The target is a bacterial MBG domain-containing protein.

Target sequence: MSAANYDITCEQGATFSRKFTVNDNSTPPVARDLSTYSGRMQVRPDVDSSTALLDLLSTGGSPAITLNASGEIEITVTATATAALSQGGVYDLEIESGSGTVERVIQGNFILDKEVTR

Starting minibinder: SEALIREADRRVDAYVKLLREEAEKVPSPEIRKKARKLIDEFVRYRDERDYRKAYEVLMEINKLGLGGDEIDINNILGLQDILERVIRQ

Predicted complex (target, then binder):
């Protein structure tokens, strides 16, 4: 499936939090059950960069990404982590089913709004 | 088809309503003015049935990131997909 194209803005030094909702294509739309899915979001200076500025996972003890049965994907980046960013770039968000099917759900520019007060 | 165009117009109307609400929440007066202008251009090109130019303006609007903290992927992708299909026919 193609990804949605959408730019997001992260305020440097503030907690970054976004909730993406995913429904199926039925009429009326029904929320997709993502409870068995994993998620990963990377931000890179450009698509060819070998180093990610952010690498967010749904796994681990304090996952940055959560996915649920109501089709909600929540992404949280701590204020400490956003303060450490020096630039924006491009991002995409991928989800993977329990059977191994990978989908890119959303992509675009990741715009860093640099803080004045430090 | 007529059905495809009717659905595209419905999705445009719904997304424009959301976009206008989100644009008024933007703290920067300059970005708020740019958002209003782009949304007006989007609607104008759609009303003129110039879906290719409407699509180009939609991509510029999405660069503003007006959706706040909660983003409905199906609204964005569904509109993107149906406009591409209208353009291709």
């Amino acid at each position: 499936m193609s990804a949605a194209n959408y730019d997001i803005t992260c305020e440097q030094g503030a907690t970054f939090s976004r909730k993406f909702t995913v429904n199926d294509n039925s009429t009326p739309p029904v929320a997709r059950d993502l409870s068995t899915y994993s998620g990963r979001m990377q931000v890179r200076p450009d698509v060819d960069s070998s180093t990610a500025l952010l690498d967010l996972l749904s796994t681990g003890g304090s996952p940055a990404i959560t996915l649920n049965a109501s089709g909600e994907i929540e992404i949280t980046v701590t204020a400490t982590a956003t303060a450490a960013l020096s630039q924006g770039g491009v991002y995409d968000l991928e989800i993977e089913s329990g059977s191994g099917t990978v989908e890119r759900v959303i992509q675009g520019n990741f715009i860093l709004d640099k803080e004045v007060t430090r | 088809s007529e059905a495809l165009i009717r659905e595209a117009d419905r999705r445009v109307d719904a997304y424009v309503k959301l976009l206008r609400e989100e644009a008024e929440k933007v703290p920067s007066p300059e970005i708020r003015k740019k958002a209003r202008k782009l949304i007006d251009e989007f609607v104008r090109y759609r009303d003129e049935r110039d879906y290719r130019k409407a699509y180009e303006v939609l991509m510029e609007i999405n660069k503003l990131g007006l959706g706040g903290d909660e983003i409905d992927i199906n609204n964005i992708l569904g509109l993107q997909d149906i406009l591409e299909r209208v353009i291709r026919q």

All structures and changes in binding here are computed, not measured.

The first mutant changes binder Ile71 to Ala and Ile73 to Leu. Both isoleucines pack against target Phe20 and hydrogen-bond to the backbone of its strand; Ile71 also touches target Tyr6, and Ile73 target Val105 and Ile106. Swapped into the starting design, the first parent, the pair impairs predicted binding. No reliable pose emerges, perhaps because alanine is too small to cover the aromatic patch, though the two effects cannot be separated.

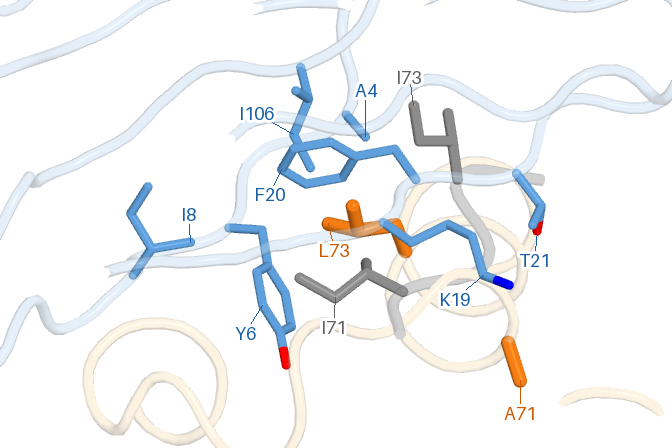
Ile71 to Ala and Ile73 to Leu, overlaid on the parent's pose near target Tyr6, Phe20 and Ile106, with old side chains gray, new ones orange and target residues blue. Here and below, any dashes link polar atoms that lie close in one sampled model; only those that persist from model to model count as bonds in the text.

Next, binder Val16 goes to Ala and Asp81 to Leu, both helical positions without steady target contact. This mutant is a stronger predicted hit and becomes the parent. Neither new residue holds a contact, and binder Asn62, Leu66 and Gln80 each lose a hydrogen bond, so the interface does not explain the gain.

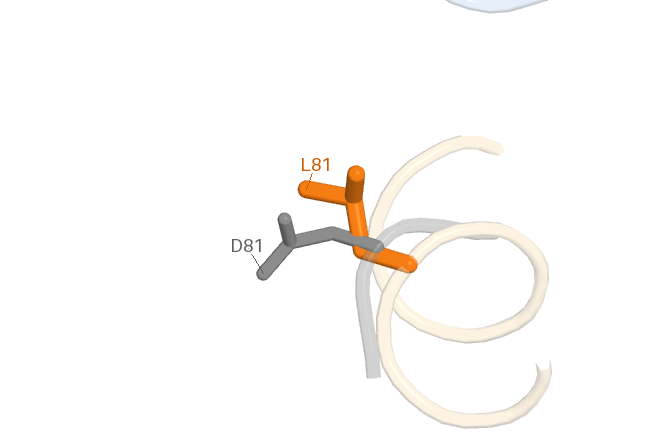
Asp81 to Leu, with no target residue close enough to draw.

Binder Asn62 hydrogen-bonds to the backbone of target Asn5, while Ile73 rests on target Phe20, Val105 and Ile106. If the binder takes on Asn62 to Asp and Ile73 to Tyr, its engagement will likely be greatly impaired. The mutant cannot be placed with confidence. Aspartate lacks the amide's hydrogen-bond donor, and tyrosine may crowd the hydrophobic patch.

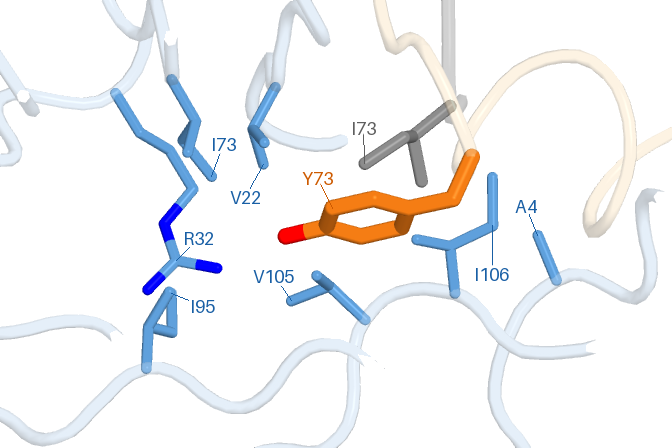
Ile73 to Tyr, overlaid on the parent's pose near target Val22, Val105 and Ile106.

Binder Lys63, which grazes target Asp7 and Ile111, goes to Gly, and loop residue Gly67, whose backbone bonds to target Tyr6, goes to Leu. Together they greatly boost predicted binding, and both are kept. Leu67 retains the bond and adds packing on the tyrosine, a plausible source of the gain. Binder Asn62 and Gln80 also recover bonds to the backbones of target Asp7 and Ala3.

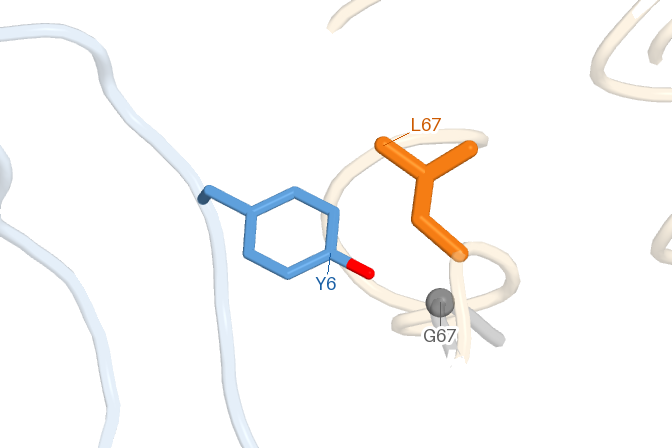
Gly67 to Leu beside target Tyr6.

The next mutant combines binder Asp9 to Glu, Ile71 to Phe and Asp72 to Asn. Asp9 has no steady contact, Ile71 covers target Tyr6 and Phe20, and Asp72 brushes target Thr21 and Asn23. The predicted hit is comparable, and the parent stays. Phe71 keeps the old contacts and reaches target Ile106, while Asn72 bonds to target Thr21. Position 71 apparently tolerates a larger hydrophobic group.

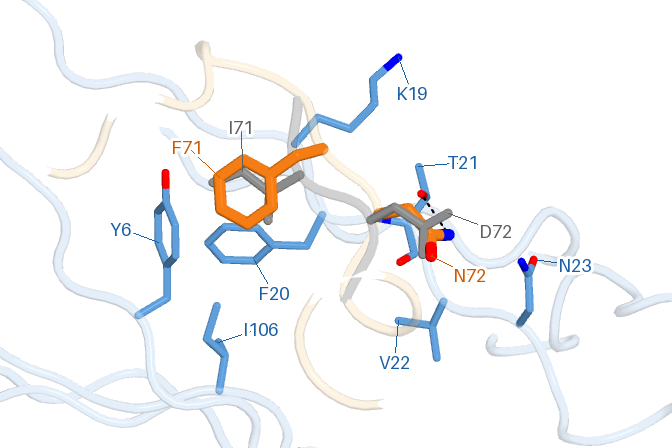
Ile71 to Phe and Asp72 to Asn, with target Tyr6, Phe20, Thr21 and Ile106.

In the binder's fourth helix, Ile76 lies against target Ala4 and Tyr6, and Gln80 hydrogen-bonds to target Ala3 and Asn5. With Ile76 to Gln and Gln80 to Phe, engagement is expected to suffer badly. No dependable pose remains, possibly because a greasy contact turns polar while a hydrogen-bonding side chain turns greasy.

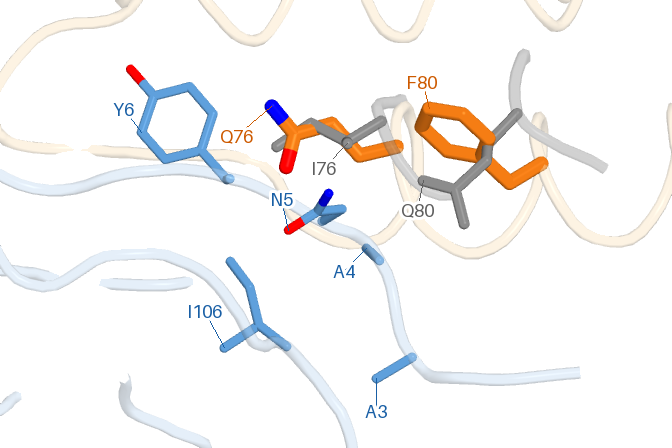
Ile76 to Gln and Gln80 to Phe near target Ala3, Ala4, Asn5 and Tyr6.

Binder Leu66, a loop residue in faint contact with target Tyr6, goes to Ile. This single replacement boosts predicted binding and is carried forward. The Ile66 backbone now hydrogen-bonds to the tyrosine, so branching nearer the backbone may favor a useful loop shape.

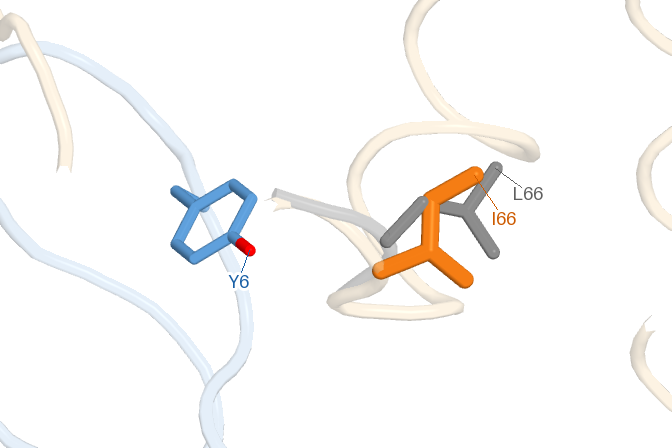
Leu66 to Ile beside target Tyr6.

Binder Ile71 goes to Glu and Gln80 to Leu. The isoleucine sits on target Tyr6 and Phe20; the glutamine touches target Ala4 and Asn5, bonding to the latter's backbone. The mutant is a far weaker predicted hit than the parent, with no trustworthy pose. Burying a charge against aromatic rings and removing the amide could both be costly.

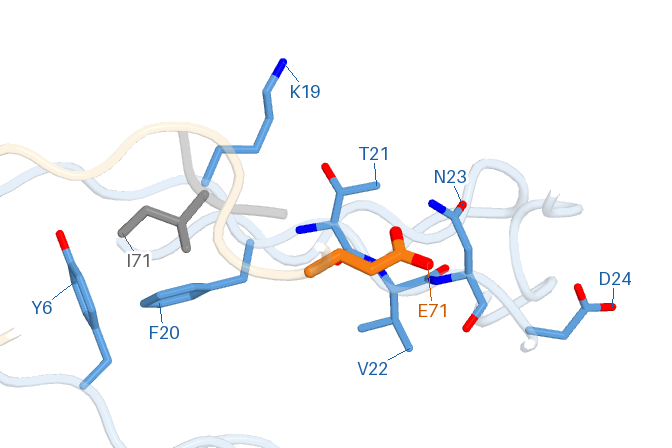
Ile71 to Glu, overlaid on the parent's pose near target Tyr6, Lys19, Phe20 and Thr21.

Binder Leu77 lies along target Met1 through Ala4, and Gln80 bonds to target Asn5. If the binder takes on Leu77 to Ile and Gln80 to Ile, engagement will likely fall sharply. The pose is uncertain. Isoleucine cannot supply glutamine's side-chain hydrogen bonds, and two beta-branched residues may strain the helix.

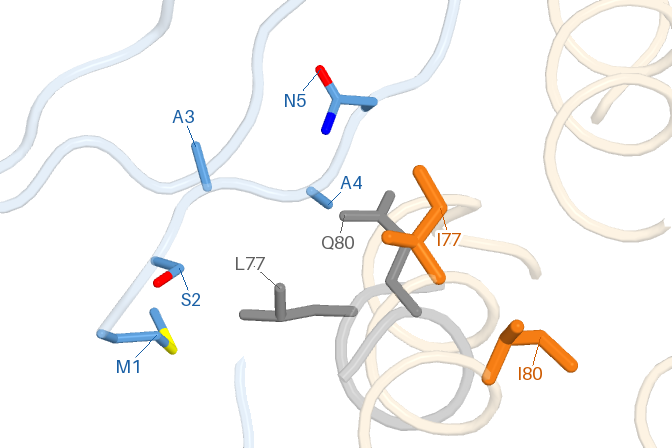
Leu77 to Ile and Gln80 to Ile, overlaid on the parent's pose along target Met1 through Asn5.

Binder Gly63, barely reaching target Asp7 and Ile111, goes to Lys, and Glu70, salt-bridged to target Lys19, goes to Arg. Placed in the parent, these severely impair predicted binding. Lys63 grazes target Asp7 and Thr9, Arg70 holds no contact, and binder Asn62 and Gly65 lose backbone bonds. Putting a positive charge by the target lysine is the likely problem.

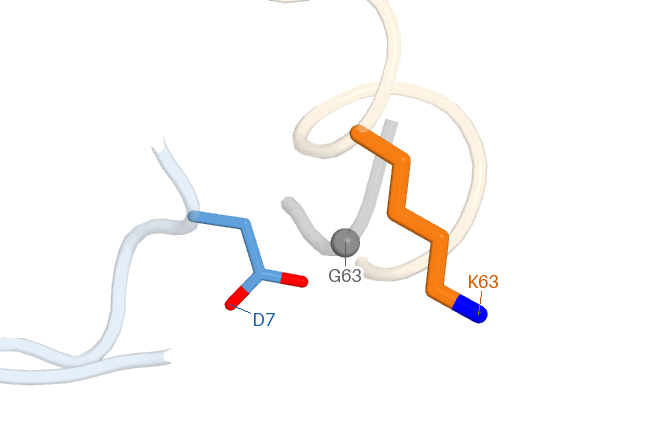
Gly63 to Lys near target Asp7.

Binder Gly65 bonds through its backbone to target Tyr6. The binder with Gly65 to Asn is a much weaker predicted hit than the parent. Asn65 bonds to target Tyr6 and Thr9 and packs against target Ile8 and Thr9, but binder Asn62 loses its bond to target Asp7, and Gln80 its packing on target Ala4. Glycine may allow a loop geometry that matters more than the added contacts.

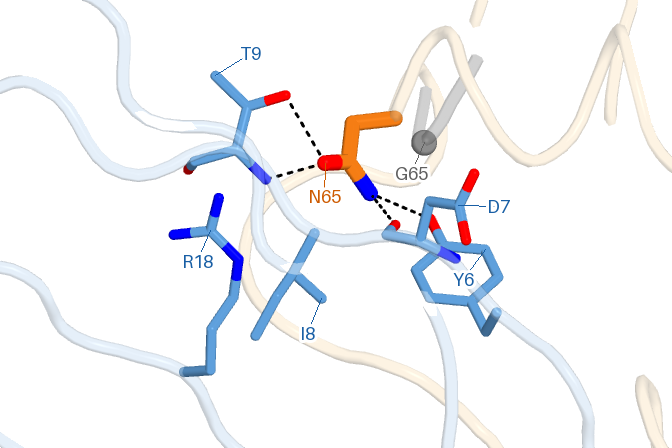
Gly65 to Asn among target Tyr6, Asp7, Ile8 and Thr9.

Binder Ile71 goes to Asp, Leu77 to Ile and Leu81 to Asp. The old residues respectively cover target Tyr6 and Phe20, line target Met1 through Ala4, and skim target Ser2. Engagement is expected to be greatly impaired. The pose shifts: Asp71 only grazes target Lys19, Ile77 keeps target Met1 and Ala4, and Asp81 meets target Met1. New contacts form elsewhere, but backbone pairing at binder positions 69 and 71 is lost, plausibly because aspartate suits the aromatic patch poorly.

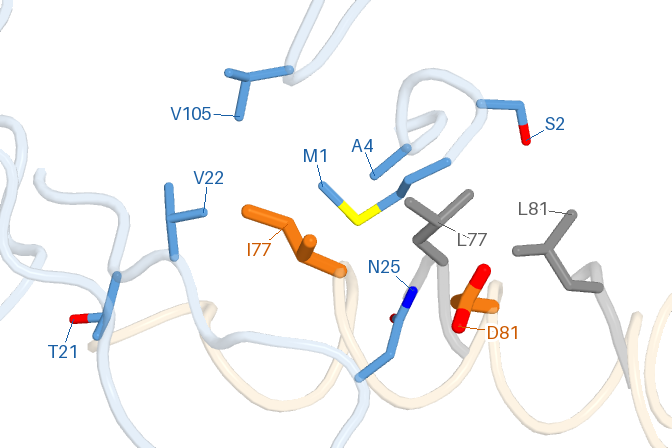
Leu77 to Ile and Leu81 to Asp near target Met1, Ser2 and Ala4.

Binder Glu70, the partner of target Lys19, goes to Leu, as does Ile73, which rests on target Phe20, Val105 and Ile106. Swapped into the parent, they strongly impair modelled binding. Leu73 keeps its contacts and adds target Val22, but Leu70 holds none, and binder Asp69 loses its salt bridge to target Arg18. The missing charge pairs probably account for much of the drop.

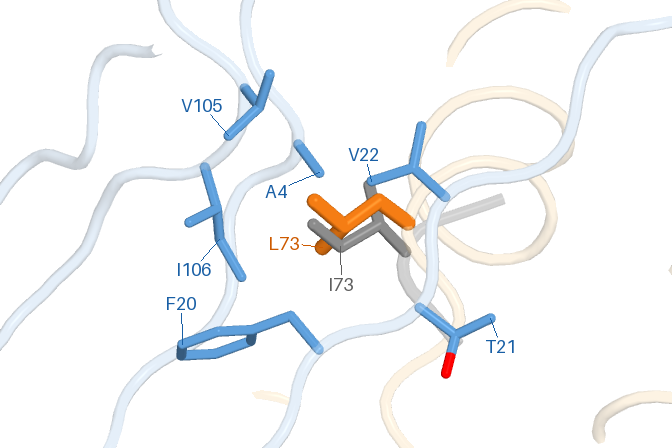
Ile73 to Leu with target Phe20, Val22, Val105 and Ile106.

The next mutant carries binder Phe42 to Leu, Gly63 to Lys and Asn75 to Met. Gly63 lightly touches target Asp7 and Ile111; the others lack steady contacts. It is a stronger predicted hit and becomes the parent. Lys63 packs against target Asp7, binder Gln80 trades packing on target Ala4 for another bond to target Asn5, and Leu42 and Met75 hold no contacts. The source of the gain is unclear, but it suggests that Arg70, more than Lys63, hurt the earlier mutant carrying both.

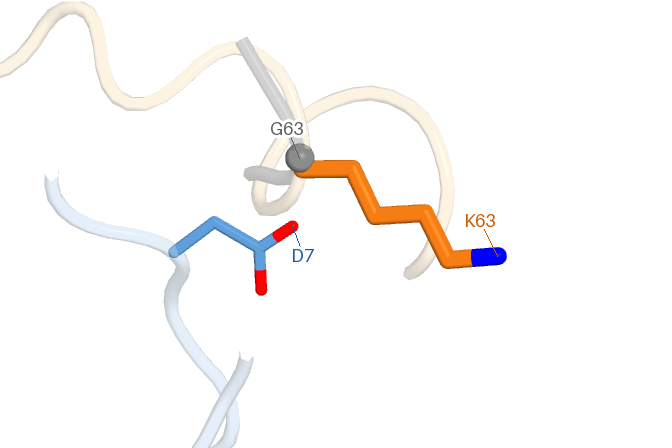
Gly63 to Lys beside target Asp7.

Binder Asn62 bonds to target Asn5 and Asp7 and touches target Tyr6, while Ile76 packs against target Ala4 and Tyr6. With Asn62 to Phe and Ile76 to Asn, engagement will likely be far poorer. No convincing pose is found. Losing an amide at one site and hydrophobic cover at the other may loosen the grip on this target loop.

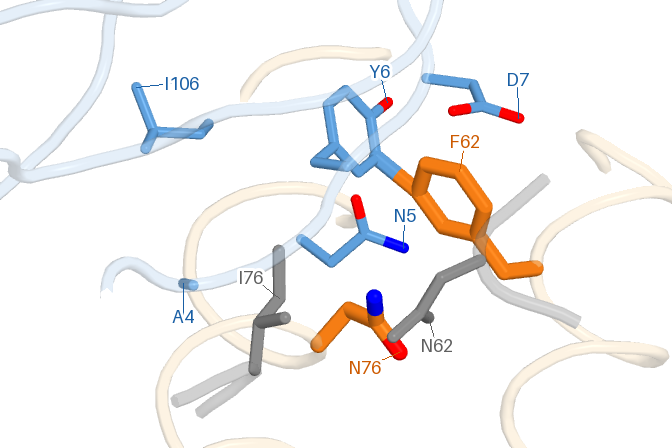
Asn62 to Phe and Ile76 to Asn around target Ala4 through Asp7.

Binder Arg11, without steady contact, goes to His, as does Ile73, seated on target Phe20, Val105 and Ile106. The replacements greatly impair predicted binding. His73 keeps its backbone bond to target Thr21, touches target Val22 and Val105 and bonds to the latter's backbone, but leaves target Phe20 and Ile106. A polar ring seems a poor substitute for aliphatic packing.

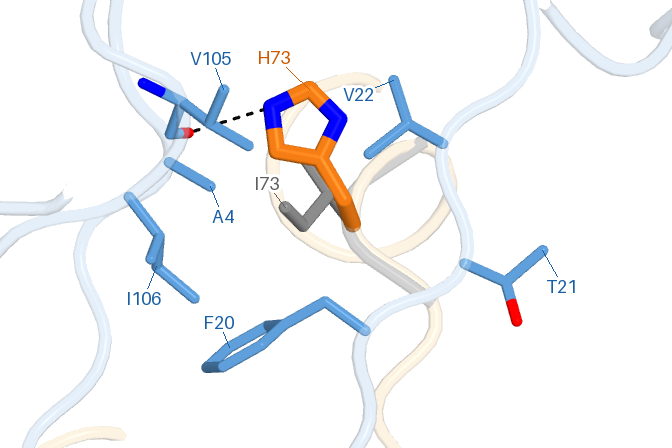
Ile73 to His with target Phe20, Thr21, Val22, Val105 and Ile106.

Binder Lys63 leans on target Asp7. The binder with Lys63 to Glu is a comparable predicted hit, and the parent stays. Glu63 packs against the same aspartate, suggesting that charge matters little here.

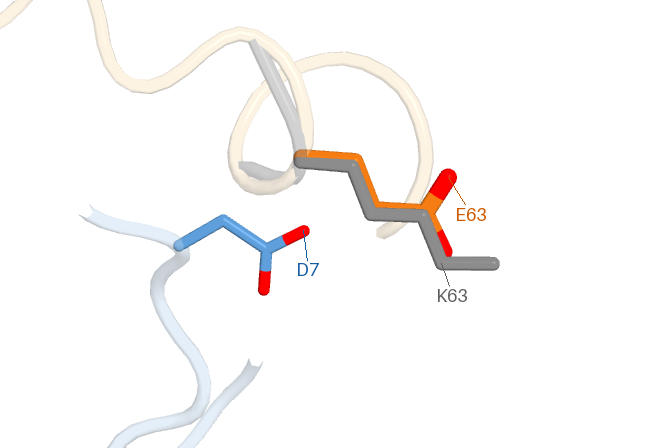
Lys63 to Glu beside target Asp7.

The best design is this last parent, predicted to bind far better than the start. It carries Val16 to Ala, Phe42 to Leu, Leu66 to Ile, Gly67 to Leu, Asn75 to Met and Asp81 to Leu, with Lys63 restored.

Final sequence: SEALIREADRRVDAYAKLLREEAEKVPSPEIRKKARKLIDELVRYRDERDYRKAYEVLMEINKLGILGDEIDINMILGLQLILERVIRQ

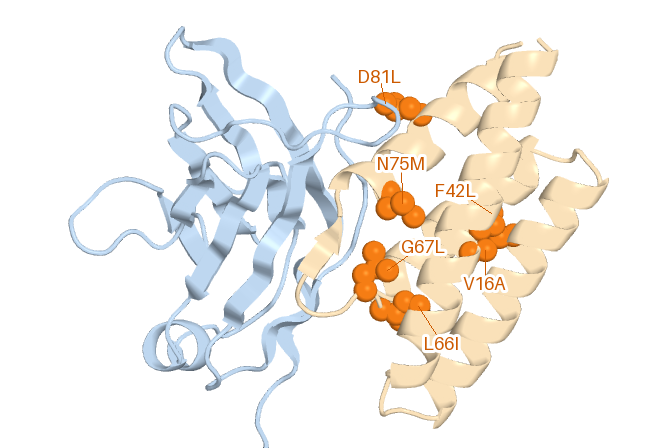
The final complex, with the target pale blue, the binder pale orange and side chains that differ from the start as orange spheres.

The predictions favor a binder whose residues 69, 71 and 73 pair with the backbone of target Lys19 and Thr21, with acidic Asp69 and Glu70 facing target Arg18 and Lys19. They favor hydrophobic binder side chains alongside: Ile or Phe at 71 over target Tyr6 and Phe20, and Ile at 73 on target Phe20, Val105 and Ile106. Along target Ser2 through Asp7, they favor aliphatic packing from binder Leu67, Ile76 and Leu77, hydrogen-bonding amides at 62 and 80, and glycine at 65. Isoleucine is preferred to leucine at 66, although its hydrogen bond is absent from the final model, and position 63 accepts either charge.

The predictions argue against small or acidic residues at binder position 71, polar rings at 73, polar residues at 76, and loss of the acid at 70 or the amides at 62 and 80. Most of these preferences are inferred from combined replacements, and extra contacts alone do not ensure better predicted binding.